# Designing a minibinder for a Cryobacterium DUF222 domain-containing protein

Target sequence: MTLTAPPAAAGSMPEPEGSRVAAVAQAGAILASAFDGVRFGHLDDSEAVAVLAALEELGRRVDGARLRATTDIGVRAETDLGSGSLAYRNGCRTRIEFITQLAGISGREAKRRLKLGETAVERTPLGLPVPARYSVIAAGLSSGELGVESAEIIATTLTALHGKVLQDDLDHVERALVATATGAITPETAGLPGAGIRFAPDLLRAQALEWQAASTPTAPPPPTT

Starting binder: MTEEKRKYKRELNIVVMQLEHDLDLDDSPFAKRVVKTLKRYVDENNFQAFDQFYLSVKIAYGV

Here is the predicted structure of the unmutated complex.
Amino acid sequence: MTLTAPPAAAGSMPEPEGSRVAAVAQAGAILASAFDGVRFGHLDDSEAVAVLAALEELGRRVDGARLRATTDIGVRAETDLGSGSLAYRNGCRTRIEFITQLAGISGREAKRRLKLGETAVERTPLGLPVPARYSVIAAGLSSGELGVESAEIIATTLTALHGKVLQDDLDHVERALVATATGAITPETAGLPGAGIRFAPDLLRAQALEWQAASTPTAPPPPTT
Amino acid sequence: MTEEKRKYKRELNIVVMQLEHDLDLDDSPFAKRVVKTLKRYVDENNFQAFDQFYLSVKIAYGV
Repeated sequence: MTLTAPPAAAGSMPEPEGSRVAAVAQAGAILASAFDGVRFGHLDDSEAVAVLAALEELGRRVDGARLRATTDIGVRAETDLGSGSLAYRNGCRTRIEFITQLAGISGREAKRRLKLGETAVERTPLGLPVPARYSVIAAGLSSGELGVESAEIIATTLTALHGKVLQDDLDHVERALVATATGAITPETAGLPGAGIRFAPDLLRAQALEWQAASTPTAPPPPTT
Repeated sequence: MTEEKRKYKRELNIVVMQLEHDLDLDDSPFAKRVVKTLKRYVDENNFQAFDQFYLSVKIAYGV
């Protein structure tokens, strides 16, 4: 016969500090206290710029983690698991319904995350790892160097190229677009115009369209007399 | 066009010729179209588009 721990004693017992829920809650508290009593308009230009840049970096890390977590919930909530489906166990008919209620997001946003996760997130169905199809994108998302908007642009581009170029070409394009989106410096590009500059999504999309255009033959011009 | 732009255009033509050689284009229609696109940007004096795409191409092929 095993005695149950008293409720107060369970709350007072040391738990591993690595509790992931507690760590996320603590990060939220740190963020809130960092701006307590602060009016952003009173910051000087240098600090205002640095604060926004730091918040964007943190946001990319949160977005990457959120994408991985949503993708995993989506795997657990697949309806072909039957009674083992996390969606069914929580009274939901579909994984989209469950994710929207859990995360407080629209069905469109839930679908958007699951679609990106199909190619850009390692999944572990039934505990067995399935690597991301676009592993360079996945690494960028996990490190917070690559934003979700840019990741979607790149993943969409690679999917559009699939079957039109060799796999080696596809791998080259993935590496190049991720490096450009993150402002990575390589030996090959040192000193070139734009080297080390992070391409924002609008510029990245323009570059991705160039790669897509190269995947199809140009129609011949109309004949001239 | 300014003398500085004419000089840059000449440099970019050399860069594209070197890239074409380095990519060994006899077996890759994709790589040939990439080089053709870069040649077009130089011909059109669209140096901003050239610089942006060439950066990506250099990273992609490691040349």

All structures and binding outcomes here come from computation, not experiment.

## The binder's second and third helices

Q: Design 1 changes binder tyrosine 41 to tryptophan and isoleucine 59 to valine. Tyr41 hydrogen-bonds to target Glu210, and Ile59 meets target Arg175, Ala176, Ala179 and Thr189. Does this enhance predicted binding?

A: No, predicted binding is about the same, so the starting design remains the running best. Both replacements still touch the target but give up hydrogen bonds, which suggests those bonds are dispensable here.

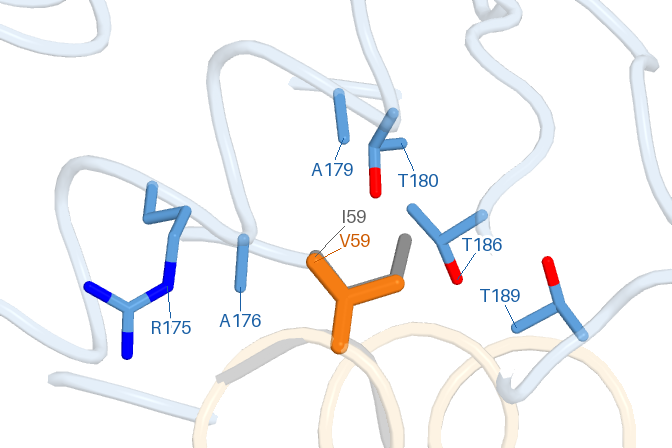
Isoleucine 59 to valine near target Arg175, Ala176 and Thr186, with the old side chain gray, the new one orange and target residues blue. In every panel, a dashed line is a polar contact in that particular model; some don't hold up in repeat predictions, and the text doesn't count them.

Q: Design 2 changes binder valine 34 to threonine, phenylalanine 53 to leucine and valine 63 to isoleucine. Val34 and Phe53 rest against target Trp211, while Val63 grazes target Glu188. Would it be predicted to bind better or worse?

A: Far worse, with no reliable docking arrangement. Adding a hydroxyl and removing an aromatic ring may both weaken the nonpolar cover over Trp211.

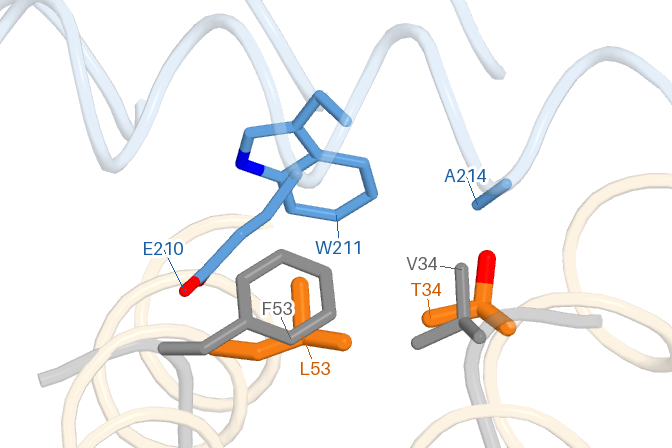
Phenylalanine 53 to leucine and valine 34 to threonine beside target Glu210, Trp211 and Ala214.

Q: Design 3 changes binder phenylalanine 30 to leucine and glycine 62 to proline. Phe30 lies among target Val165, Asp169, Val173, Trp211, Ala214 and Ser215; Gly62 hardly reaches Glu188. Does this improve predicted recognition?

A: Yes, predicted recognition improves, and this becomes the running best. Leu30 keeps those neighbors except Val173, and Pro62 leans on Glu188. Leucine may fit more comfortably, or proline may steady the binder's tail; their contributions cannot be separated.

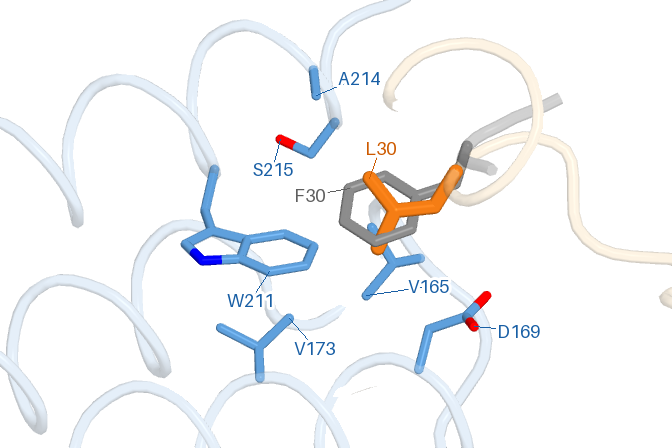
Phenylalanine 30 to leucine among target Val165, Asp169, Val173 and Trp211.

## Around target His172 and Trp211

Q: Design 4 changes binder valine 57 to proline and tyrosine 61 to arginine. Both original residues touch target Trp211, and Tyr61 also meets target His172 and hydrogen-bonds to Asp169. Is it expected to bind less well than the running best?

A: Yes, predicted binding is much weaker, and the binder finds no convincing position. Proline probably disrupts helix 3, while arginine removes a ring from an aromatic cluster.

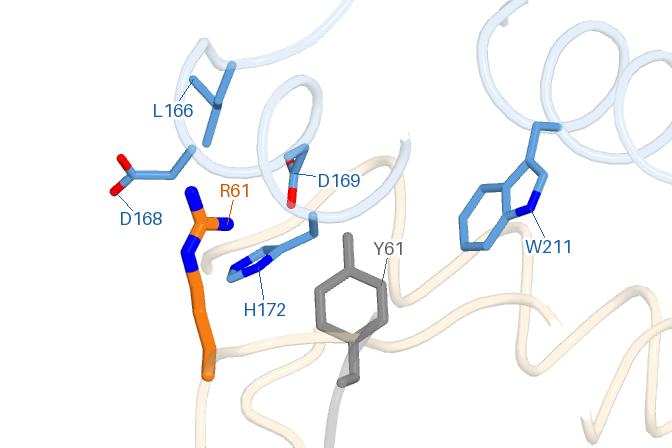
Tyrosine 61 to arginine, overlaid on the earlier pose, near target Asp169, His172 and Trp211.

Q: Design 5 changes binder valine 34 to leucine and alanine 60 to isoleucine. Both original residues touch target Trp211, and Ala60's backbone hydrogen-bonds to target His172 and Arg175. Is binding predicted to strengthen?

A: No, predicted binding falls sharply. Leu34 still touches Trp211, but Ile60 loses that contact and both hydrogen bonds, lying against His172 and target Ala176. The added bulk may keep helix 3 from settling closely.

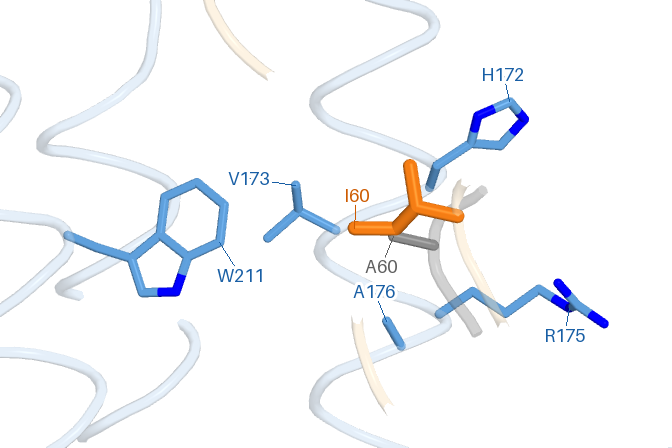
Alanine 60 to isoleucine near target His172, Arg175, Ala176 and Trp211.

Q: Design 6 changes binder valine 34 to aspartate, leucine 55 to arginine and isoleucine 59 to valine. Val34 touches target Trp211, Leu55 sits among target Thr189, Leu192, Gly194, Ala195 and Phe199, and Ile59 hydrogen-bonds to Arg175. Is better or worse binding expected?

A: Far worse than for the running best, although Arg55 hydrogen-bonds to the target backbone at Thr180, Gly194 and Ile197. Asp34 puts a charge against Trp211, a likely cost. Val59 is less suspect, having been tolerated in design 1.

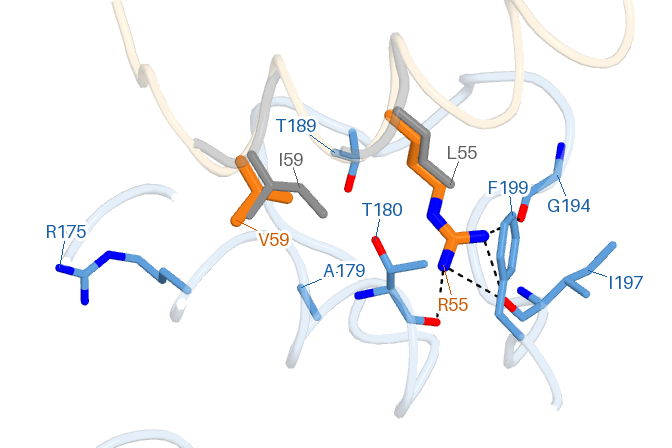
Leucine 55 to arginine and isoleucine 59 to valine near target Arg175, Thr180, Gly194 and Ile197.

Q: Design 7 changes binder arginine 33 to phenylalanine, lysine 58 to tyrosine and alanine 60 to aspartate. Arg33 hydrogen-bonds to the backbone of target Ala214 and Ser215, Lys58 touches target Leu192, and Ala60 meets His172 and Trp211. Does modelled recognition improve?

A: No, it worsens greatly, leaving no trustworthy complex. Phenylalanine cannot supply arginine's hydrogen bonds, and aspartate brings charge into a close contact; either could matter.

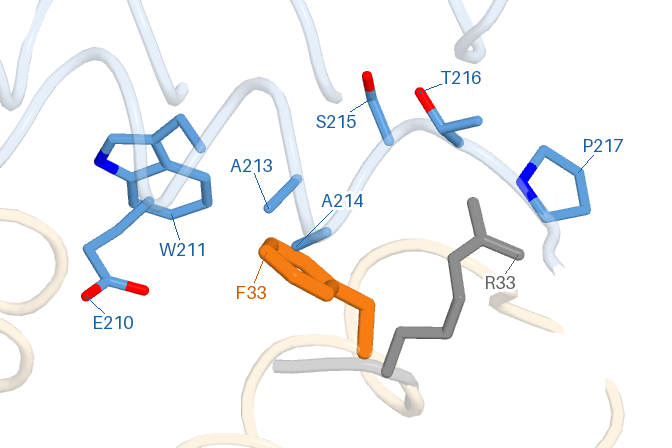
Arginine 33 to phenylalanine, overlaid on the earlier pose, near target Ala214, Ser215 and Pro217.

Q: Design 8 changes binder valine 34 to alanine, phenylalanine 53 to leucine and alanine 60 to glutamate. All three original residues touch target Trp211. Would one anticipate a drop in predicted binding?

A: Yes, predicted binding is far weaker, and the placement is uncertain. Two replacements shrink the nonpolar surface facing Trp211, while the third adds a long, charged side chain where room seems scarce.

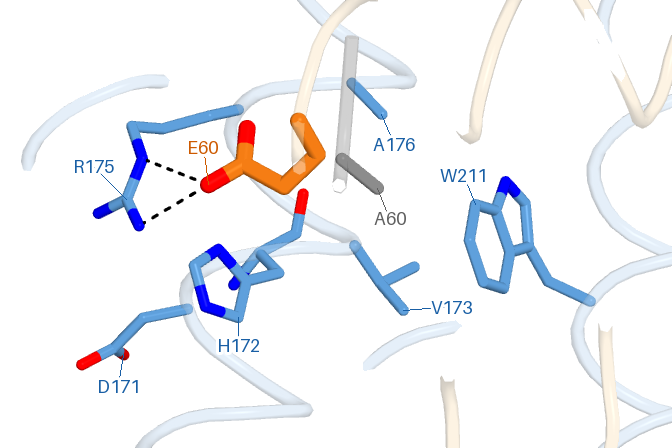
Alanine 60 to glutamate near target His172, Arg175 and Trp211.

Q: Design 9 changes binder lysine 58 to arginine and alanine 60 to tyrosine. Lys58 lies against target Leu192, and Ala60's backbone bonds to target His172 and Arg175. Does this enhance predicted binding?

A: No, it greatly reduces it. Arg58 reaches target Glu188 and Tyr60 hydrogen-bonds to target Asp169, but position 60's backbone bonds disappear, as does the one from binder Gln52 to target Gln207. The large ring may displace the helix.

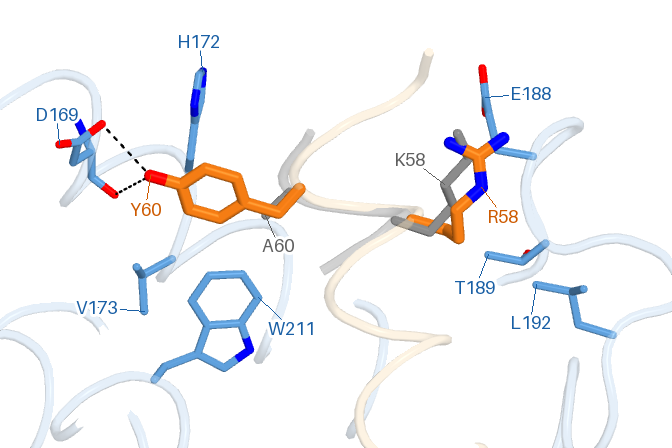
Alanine 60 to tyrosine and lysine 58 to arginine near target Asp169, His172, Glu188 and Leu192.

Q: Design 10 changes binder glutamine 52 to glutamate, tyrosine 54 to phenylalanine and alanine 60 to lysine. Gln52's backbone bonds to target Gln207, Tyr54 touches target Leu192, and Ala60 nestles against His172. Would modelled binding be better or worse?

A: Much worse, with no dependable binding mode. Lys60 would bring bulk and positive charge near target Arg175, though the other replacements may contribute.

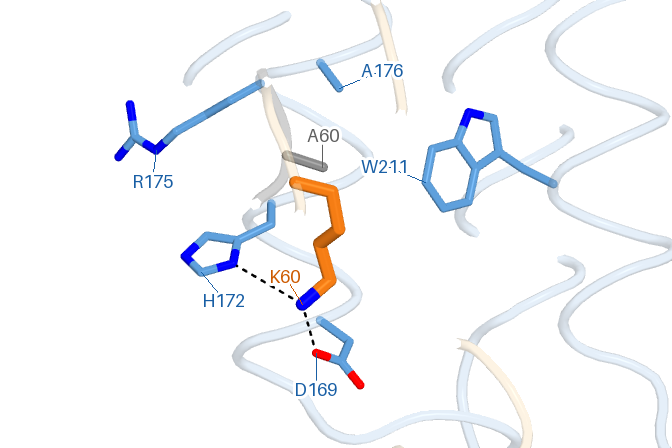
Alanine 60 to lysine near target His172, Arg175 and Trp211.

Q: Design 11 changes binder arginine 33 to glutamate, aspartate 51 to glutamate and alanine 60 to aspartate. Arg33 bonds to the target backbone, Asp51 touches target Pro193, and Ala60 meets His172 and Trp211. Is recognition predicted to improve?

A: No, predicted recognition is far poorer, and docking is unresolved. As in design 7, position 33 loses its hydrogen-bond donors while position 60 gains size and charge, so neither effect is isolated.

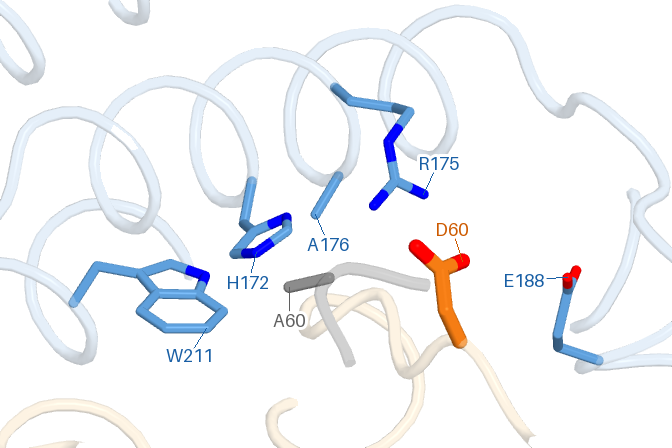
Alanine 60 to aspartate, overlaid on the earlier pose, near target His172, Arg175 and Trp211.

## Helix 3 and the target loop around Thr189

Q: Design 12 changes binder serine 28 to alanine, aspartate 51 to lysine and lysine 58 to glutamate. Ser28 hydrogen-bonds to target Asp169, while Asp51 and Lys58 touch target Pro193 and Leu192, respectively. Is it expected to bind less well than the running best?

A: Yes, computed binding is much weaker. Ala28 and Lys51 make no lasting target contact. Glu58 still touches Leu192, but its negative charge may be repelled by nearby target Glu188.

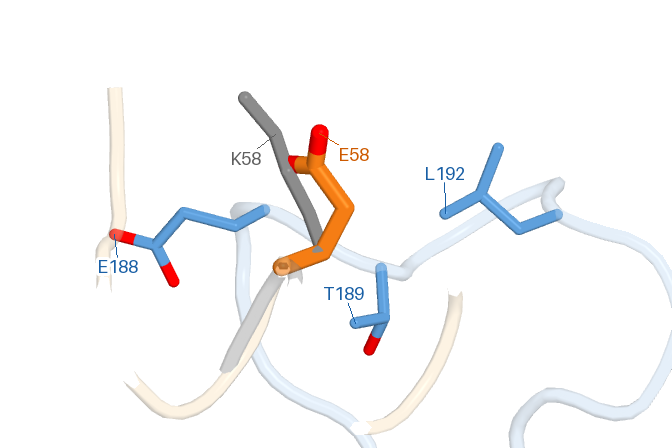
Lysine 58 to glutamate beside target Glu188, Thr189 and Leu192.

Q: Design 13 changes binder serine 56 to threonine, lysine 58 to glutamate and alanine 60 to serine. Ser56 hydrogen-bonds to target Gln207 and Trp211, Lys58 touches target Leu192, and Ala60's backbone bonds to His172 and Arg175. Does computed binding strengthen?

A: No, it drops steeply. Thr56 loses the Gln207 hydrogen bond, but Ser60 keeps alanine's contacts and adds a bond to His172's backbone. The contacts alone hardly explain so large a drop; Glu58's charge is again a suspect.

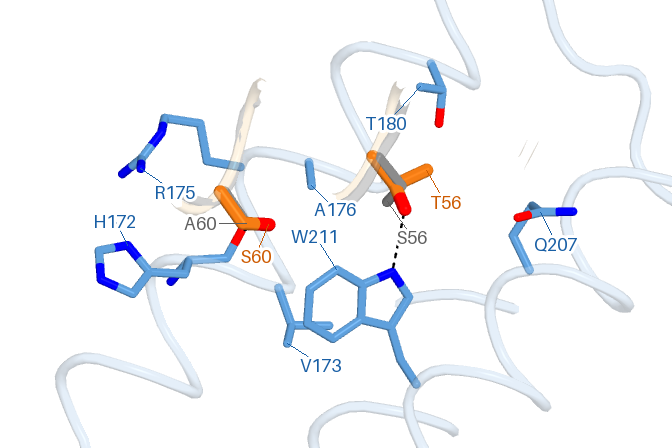
Serine 56 to threonine and alanine 60 to serine near target His172, Arg175, Gln207 and Trp211.

Q: Design 14 changes binder aspartate 51 to proline, leucine 55 to serine and proline 62 to lysine. Asp51 touches target Pro193, Leu55 lies among target Thr189, Leu192 and Phe199, and Pro62 meets Glu188. Would it be predicted to bind better or worse than the running best?

A: Better, and it becomes the running best. The binder shifts: Pro51 meets target Leu192 and Ala195, and Ser55 hydrogen-bonds to target Thr186 and Thr189. Binder Arg40 gains a salt bridge to target Glu210, and Lys62 lies against target Arg175 despite their like charges. Small, polar serine may let the helix seat differently against the loop, but the three replacements share the credit.

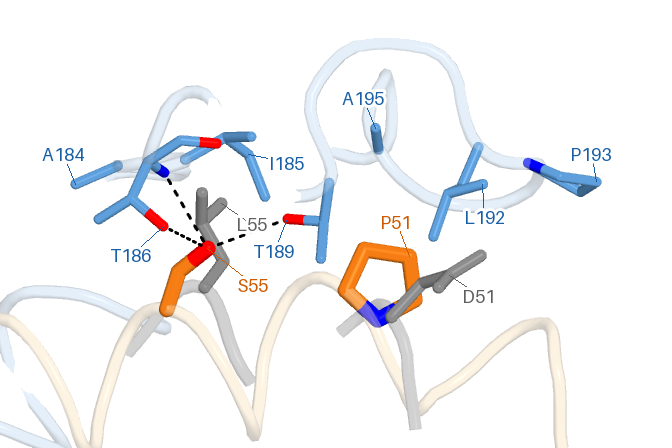
Leucine 55 to serine and aspartate 51 to proline, with the old binder overlaid on the new pose, near target Thr186, Thr189, Leu192 and Ala195.

Q: Design 15 changes binder valine 16 to alanine and lysine 62 to proline. Val16, in helix 1, has no lasting target contact, and Lys62 sits beside target Arg175. Does this improve predicted recognition?

A: No, predicted recognition worsens greatly. Pro62 returns to target Glu188 and the binder shifts, regaining older hydrogen bonds but losing newer contacts, including binder Pro51's with target Ala195. Proline, acceptable in design 3, may suit only the earlier arrangement, or Ala16 may loosen the binder's fold.

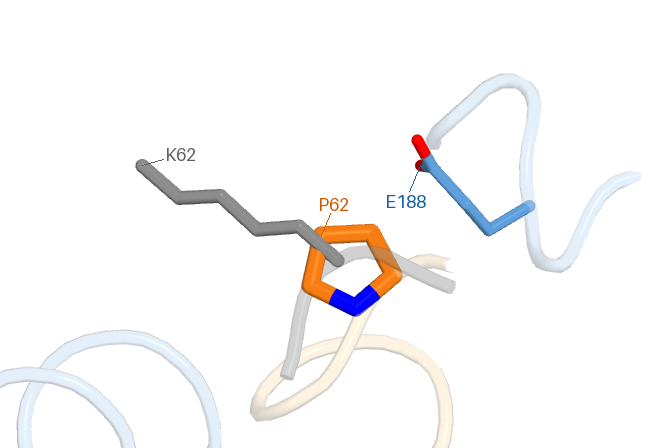
Lysine 62 to proline beside target Glu188, with the old binder overlaid on the new pose.

Q: Design 16 changes binder phenylalanine 47 to glycine, tyrosine 54 to isoleucine and alanine 60 to valine. Phe47 brushes target Pro193, Tyr54 lies against target Glu188 and Thr189, and Ala60 meets His172 and Ala176. Would one anticipate a drop in predicted binding?

A: Yes, predicted binding is far weaker, with no credible docked structure. Valine may crowd position 60, and losing two aromatic rings could undermine both fold and interface.

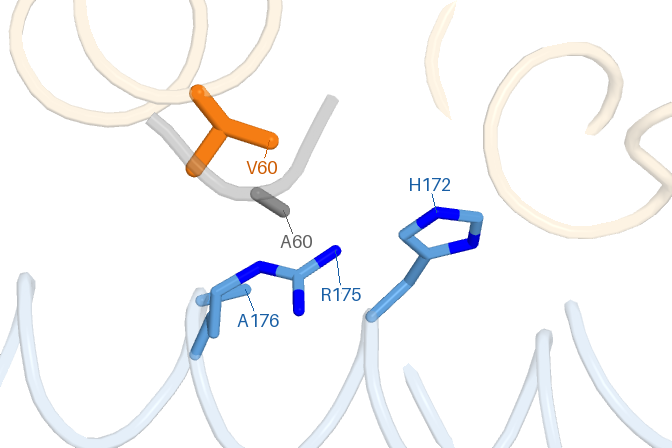
Alanine 60 to valine, overlaid on the earlier pose, near target His172, Arg175 and Ala176.

## The whole interface

Design 14 is the overall best, with a confidently modelled interface and far better predicted binding than the start. It carries phenylalanine 30 to leucine, aspartate 51 to proline, leucine 55 to serine and glycine 62 to lysine (by way of proline).

Final binder: MTEEKRKYKRELNIVVMQLEHDLDLDDSPLAKRVVKTLKRYVDENNFQAFPQFYSSVKIAYKV

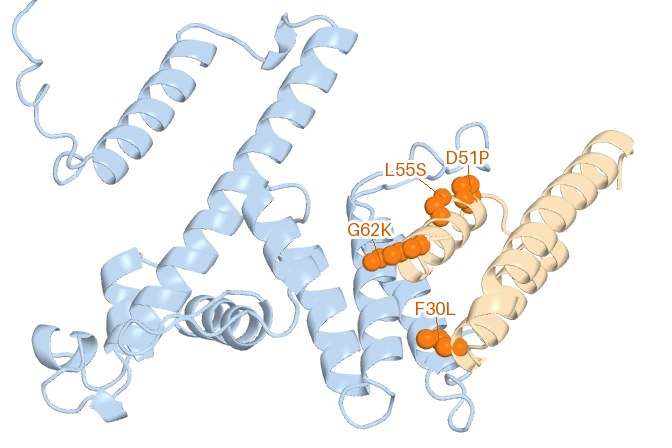
The final complex, with the target pale blue, the binder pale orange and side chains that differ from the start as orange spheres.

The predictions favor nonpolar and aromatic cover over target Trp211, supplied by binder Leu30, Val34, Phe53, Val57 and Tyr61. Beside it, binder Arg33 donates a hydrogen bond to target Ala214's backbone, and binder Arg40 pairs with target Glu210. Along the target loop, they favor binder Pro51 against Leu192 and Ala195, a small hydroxyl side chain at 55 for Thr186 and Thr189, and Lys58 opposite Glu188, in combination with Lys62. Binder position 60 appears to need alanine, close against target His172 and Ala176.

The predictions disfavor designs that enlarge Ala60, replace Val34 or Arg33, remove the rings at 53 or 61, or put glutamate at 58 or proline at 57. Because every design combines replacements, these preferences remain inferences about individual positions.